# Reading the interface between a minibinder and a plasmid stabilization system protein

The target, a bacterial plasmid stabilization system protein: MPQVIYTEESKQDLVRFANFLVANEAKEQARAVVTVILSHVKKLEEFPLIGRIYPIENKEFRELKIKYGSSGYVCLYSFDPMTDIVLVHAFRHQRELGYSAF

The starting design, a 94-residue minibinder: SKAEKEFEKSFKLILDVAGGDPEALSVLVLVLMAVFTLLISIETFKKLFKKQARKERKEGKGIFKNMSDKEIEKFLDKLEKKLKKFKKKQKKKQ

Modelled complex:
Amino acid sequence: MPQVIYTEESKQDLVRFANFLVANEAKEQARAVVTVILSHVKKLEEFPLIGRIYPIENKEFRELKIKYGSSGYVCLYSFDPMTDIVLVHAFRHQRELGYSAF
Amino acid sequence: SKAEKEFEKSFKLILDVAGGDPEALSVLVLVLMAVFTLLISIETFKKLFKKQARKERKEGKGIFKNMSDKEIEKFLDKLEKKLKKFKKKQKKKQ
């Protein structure tokens, strides 16, 4: 089964989402949103190709959409079939723009 | 106490979601630490975390069943350092 690994940037994104929700008096949502996000990302252990292809600078990335209530999040990841590794590069909220250069 | 009961619920939830995956567990504990340390001290967070891990050792179940308090402390210290780094980067971007 593919192994899911998180970059430091993707971990920082999750902490950023949690801090934003707590700052807006949504503490239970902060905990729930991250668990929902990681539950969806964990499905990549079985279905690493489920995300839509999202090419950046001639590299094949994939984007997994994650719905939670009226909120939407996306997970930018890549899958290497030679090593069987899913590398999670970033998370974004649906209203955020773009990804940093990798 | 209410804070302790809330922590216990969150601890059980992250263990269930992690499903025995140490990479997912470390990310979930990092986020839990970020949320709770806005309300309680990091020392209190570590005490509550070790309390829950001791329950796992007594029951012989869960990811932490074979980890000593010292091993758990090292794990939490590593995550605390990472959290401090993330907070510094986020301040610079703001």

The site is mostly helical, running from the target's Glu8 to Val22 and from Lys27 to Glu45, with a short strand segment at Val4 to Tyr6. It mixes nonpolar side chains, such as Leu14, Val15 and Val34, with charged ones. The binder meets it with helices 1, 2 and 4. All structures and binding effects here are computed rather than measured, so they may be mistaken.

Each mutant is made from the running best, which at first is the starting design. Mutations always refer to binder positions.

## Helix 1 and the target's Arg31

As a variant of the running best, E6L is predicted to be a weaker binder. The binder's Glu6 forms a salt bridge with the target's Arg31, which uncharged leucine cannot do. The mutant has no reliable placement on the target, so its new contacts are unknown.

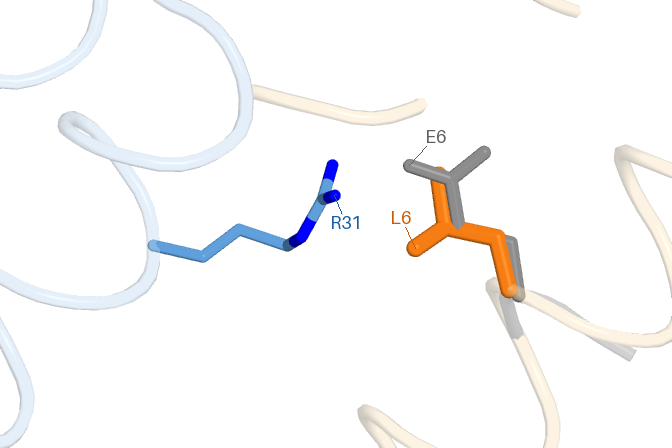
E6L laid onto the earlier design's pose beside target Arg31, with the old side chain gray, the new one orange and the target residue blue. These views use one predicted model apiece and draw its polar contacts as dashes; some don't hold up in repeat predictions, and the text doesn't count them.

What E6Q does to predicted binding is weaken it. Glutamine keeps roughly the shape of glutamate and can still form hydrogen bonds, yet this complex is also uncertain. Together, the two mutants suggest that the negative charge is what suits the target's Arg31, and Glu6 stays.

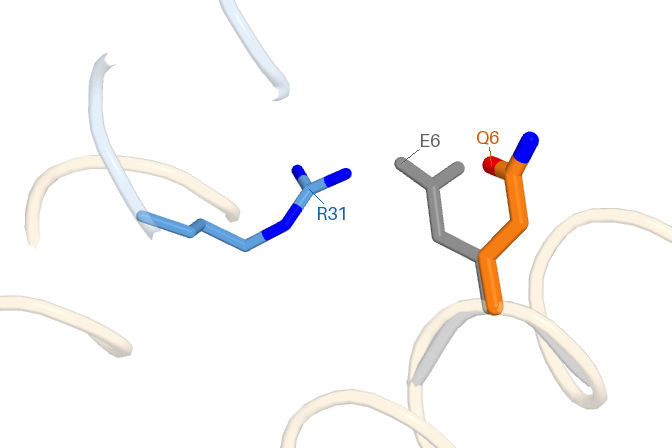
E6Q laid onto the earlier design's pose, with target Arg31.

## Helix 4 and the surface around the target's Val15

If F86L is made, binding is expected to be poorer. The binder's Phe86 lies against the target's Lys11, Gln12 and Val15, where a ring can cover both the valine and the carbon stems of the polar side chains. Leucine gives no dependable pose, which suggests that being hydrophobic is not enough.

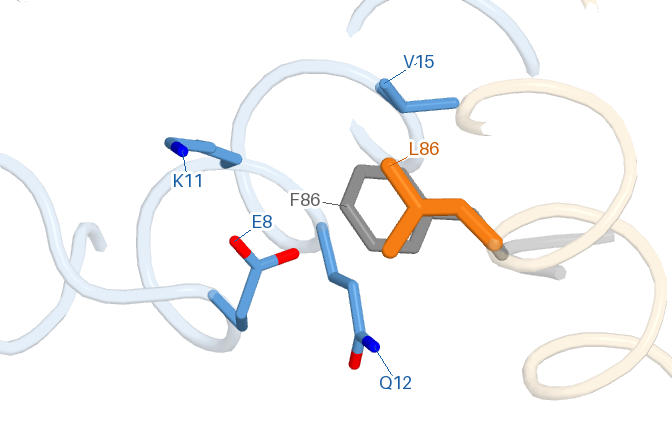
F86L with target Glu8, Lys11, Gln12 and Val15.

The modelled outcome of F86N for engagement of the target is a loss. Small, polar asparagine is probably a poor substitute for the ring's broad surface, although the complex is too uncertain to show what it touches.

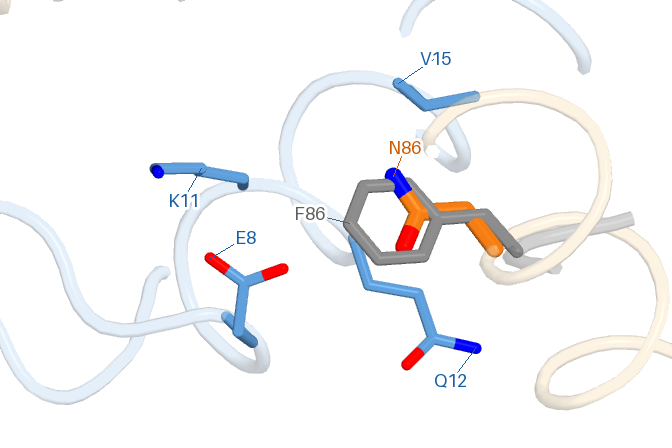
F86N laid onto the earlier design's pose, with target Glu8, Lys11, Gln12 and Val15.

## The target's strand and the nearby binder loop

The binder with E23V is predicted to bind less avidly than the running best. Its Glu23, early in helix 2, rests on the target's Ile5 and Tyr6 and hydrogen-bonds to the backbone of that tyrosine. Valine is shorter and has no polar tip, which may be why the mutant finds no clear position.

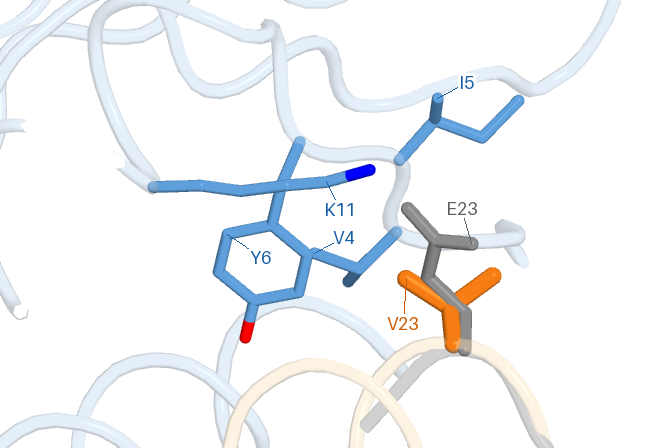
E23V laid onto the earlier design's pose, with target Val4, Ile5, Tyr6 and Lys11.

For D21F, the computed verdict is a loss. Asp21, in a binder loop, sits near the like charge of the target's Glu45, so removing it might seem helpful. Yet the mutant cannot be placed with confidence, and the old contact does not explain why.

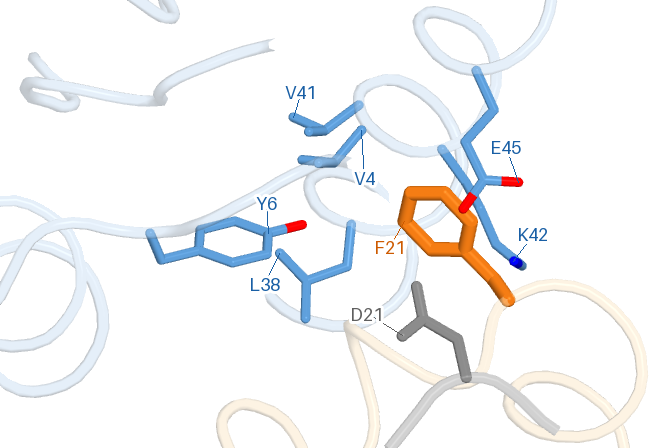
D21F laid onto the earlier design's pose, with target residues including Tyr6, Lys42 and Glu45.

## Positions facing the target's Val15 and Lys27

As a variant of the running best, F86G is a weaker binder in the prediction. Glycine removes the whole side chain that covers the target's Lys11, Gln12 and Val15, and it may also loosen helix 4. No trustworthy pose emerges to separate these effects.

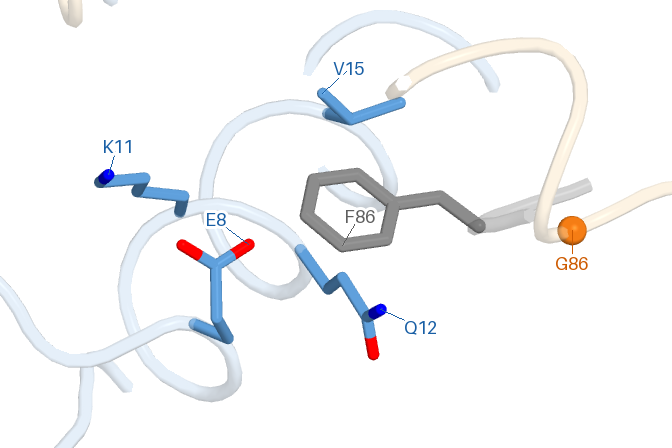
F86G with target Glu8, Lys11, Gln12 and Val15.

What L39W is expected to do to binding is weaken it. The binder's Leu39, on helix 2, leans on the target's Lys27. With tryptophan the arrangement of the complex becomes doubtful, perhaps because the large ring is hard to accommodate.

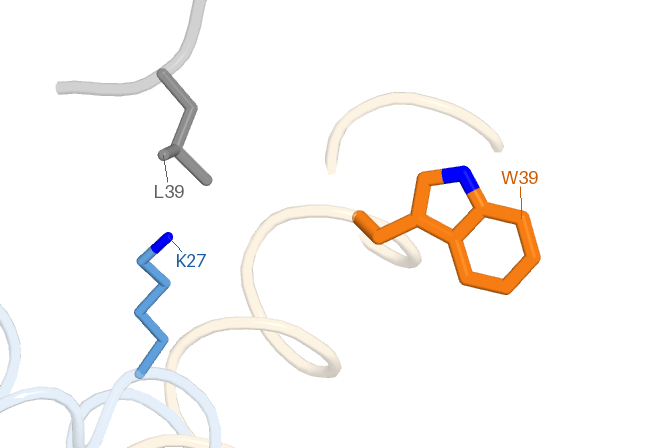
L39W laid onto the earlier design's pose, with target Lys27.

If F86H is made, predicted binding is poorer. Histidine offers the target's Lys11, Gln12 and Val15 a ring, but a smaller and more polar one, and the pose is again unresolved. Aromatic character alone seems insufficient. The starting design is still the running best.

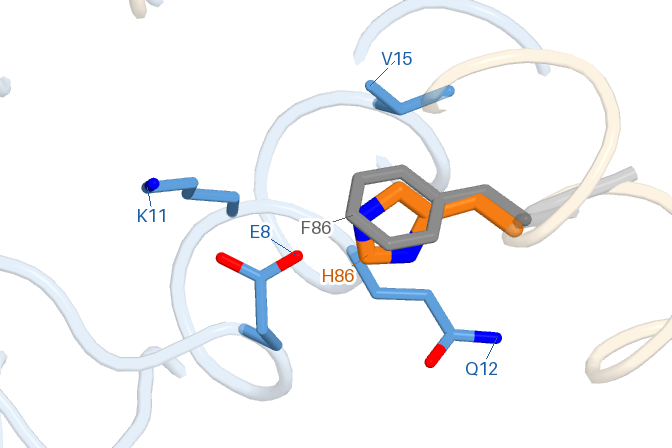
F86H laid onto the earlier design's pose, with target Glu8, Lys11, Gln12 and Val15.

## Along the binder's helix 2

The predicted outcome of L28A for engagement of the target is an improvement. The binder's Leu28 presses against the target's Thr35 and Leu38, whereas alanine only grazes that leucine. The binder's Val27 also loses its contact with the same residue. Lost contacts do not explain a gain, but one possibility is that the larger side chain crowds the interface. L28A is carried forward.

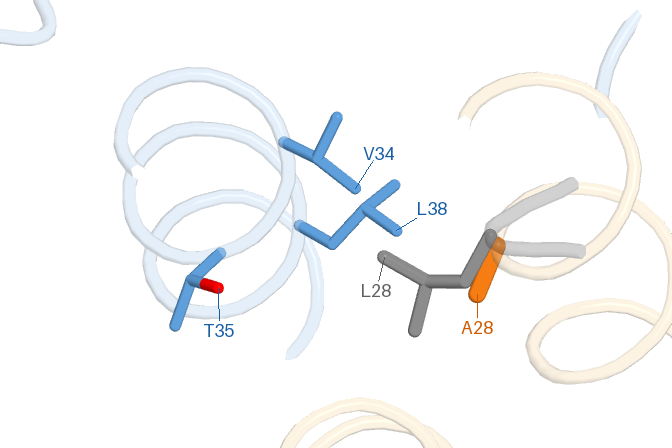
L28A with target Val34, Thr35 and Leu38.

The binder with L38K is expected to bind more avidly than the running best. In that design, the binder's own Leu38 touches the target's Asn19 and Val22. Lysine keeps only the Val22 contact, and the binder's Ala34 parts from the target's Val15. Lysine can lay its carbon stem on a valine while leaving its charge in water, but no new contact accounts for the gain. L38K joins L28A in the running best.

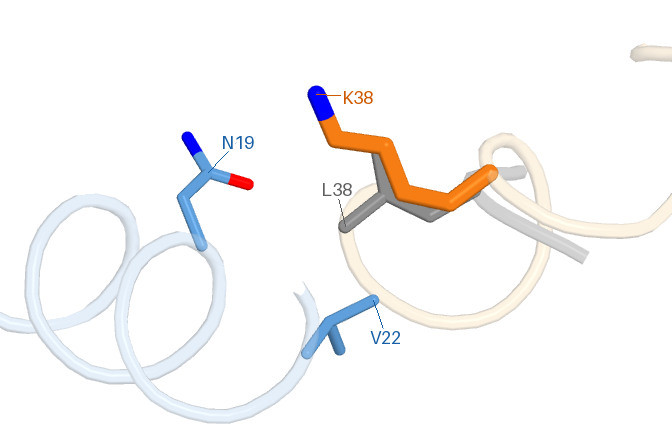
L38K with target Asn19 and Val22.

For L39V, the computed verdict is roughly neutral. Valine only brushes the target's Lys27, where leucine makes fuller contact, so that nonpolar packing appears to contribute little. The mutation is not kept.

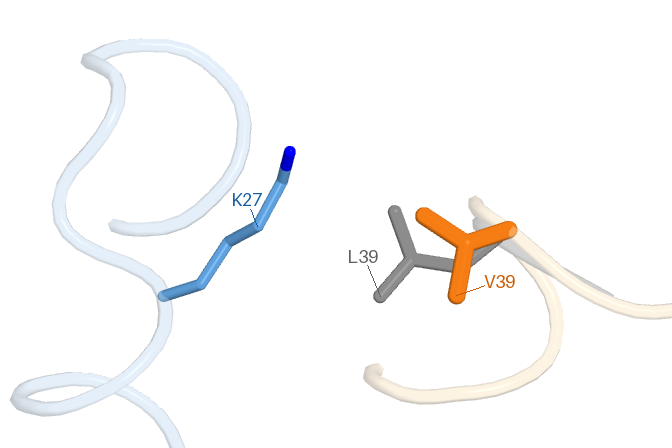
L39V with target Lys27.

As a variant of the running best, L39D is predicted to be a stronger binder. Aspartate replaces the packing against the target's Lys27 with a salt bridge. Since valine changes little and tryptophan fares worse in the starting design, complementary charge seems more useful here than nonpolar bulk. L39D is carried forward with L28A and L38K.

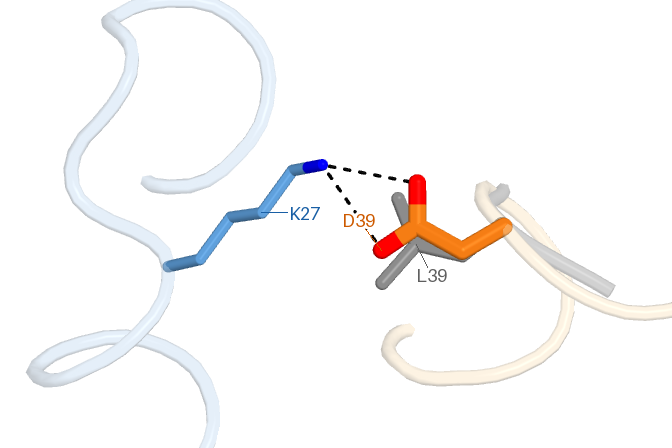
L39D with target Lys27.

## The target helix from Lys11 to Ala18

What F86E does to modelled binding is weaken it greatly. Glutamate keeps the contact with the target's Gln12 but gives up Lys11 and Val15. The binder's Val17, Val35 and Leu83 also lose touch with the target's Ser39, Ala30 and Val15, respectively. A salt bridge appears between binder Glu23 and target Lys11, but it apparently cannot make up for the lost packing.

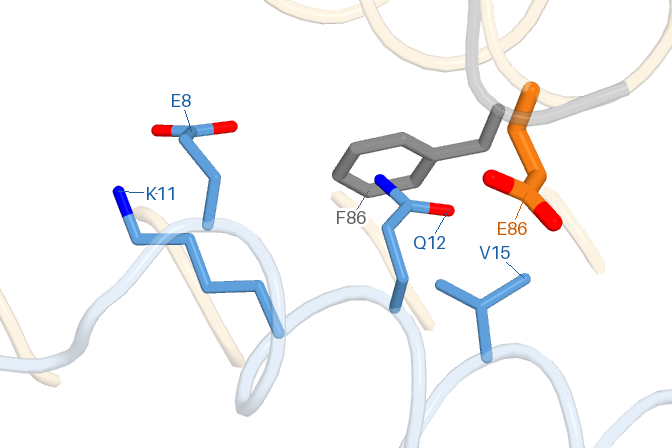
F86E with target Glu8, Lys11, Gln12 and Val15.

If F86A is made, binding is expected to be far poorer. Alanine scarcely reaches the target's Gln12 and Val15, and the binder's Leu83 again comes away from Val15, while binder Gln90 gains a hydrogen bond to target Asn19. Because alanine suits helices well, the likelier cause is the missing ring, which may also help seat Leu83. Phe86 stays.

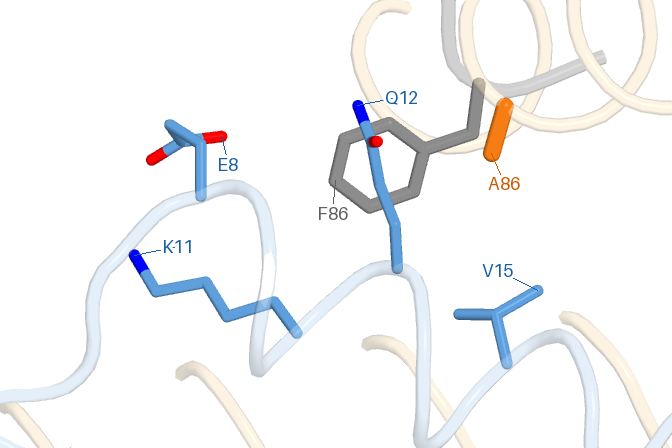
F86A with target Glu8, Lys11, Gln12 and Val15.

The predicted outcome of V31P for engagement of the target is a loss. The binder's Val31 sits against the target's Leu14 and Val34. Proline keeps both and adds Val15, while the binder's Val27 and Val35 gain contacts with the target's Leu38 and Ala18, respectively. The cost may instead lie in the backbone, since proline lacks the amide hydrogen that helical hydrogen bonding needs and could strain helix 2. Val31 is retained.

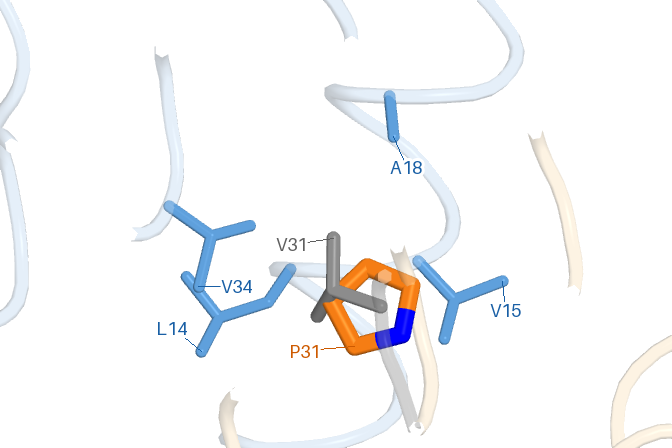
V31P with target Leu14, Val15, Ala18 and Val34.

## The interface as a whole

The best design overall carries L28A, L38K and L39D. It is predicted to bind far better than the start, and its interface is modelled with confidence.

Its sequence: SKAEKEFEKSFKLILDVAGGDPEALSVAVLVLMAVFTKDISIETFKKLFKKQARKERKEGKGIFKNMSDKEIEKFLDKLEKKLKKFKKKQKKKQ

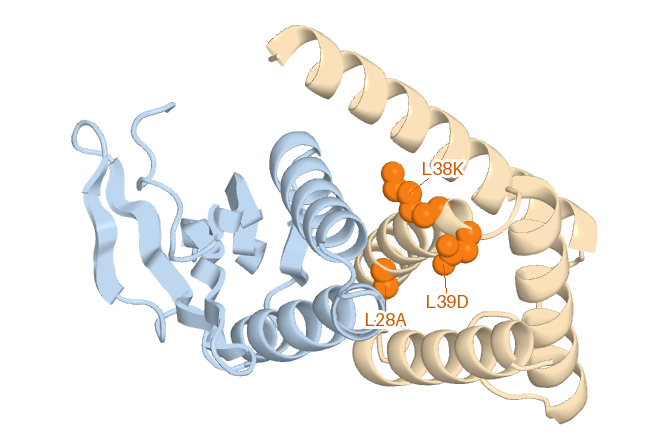
The whole final complex, with the target pale blue, the binder pale orange and the side chains that differ from the start as orange spheres.

The predictions favor a binder that covers the target's nonpolar surface around Val15. Phenylalanine at binder position 86 outperforms every replacement tried, and the binder's Leu30 and Leu83, neither of them mutated, share that patch. Nearby, binder position 31 favors valine over proline against the target's Leu14 and Val34.

Around this patch, the predictions favor acidic side chains with specific partners: binder Glu6 for target Arg31, binder Asp39 for target Lys27, and binder Glu23 for the target strand at Tyr6. They also prefer a small alanine at binder position 28 and lysine at 38, each over leucine.

They disfavor removing the charge at binder position 6, putting valine at 23, introducing bulky aromatics at 21 or 39, placing proline at 31, and giving up the phenyl ring at 86. Extra contact is not in itself a sign of stronger predicted binding, so each side chain is best judged by how its size, charge and backbone preference suit its surroundings.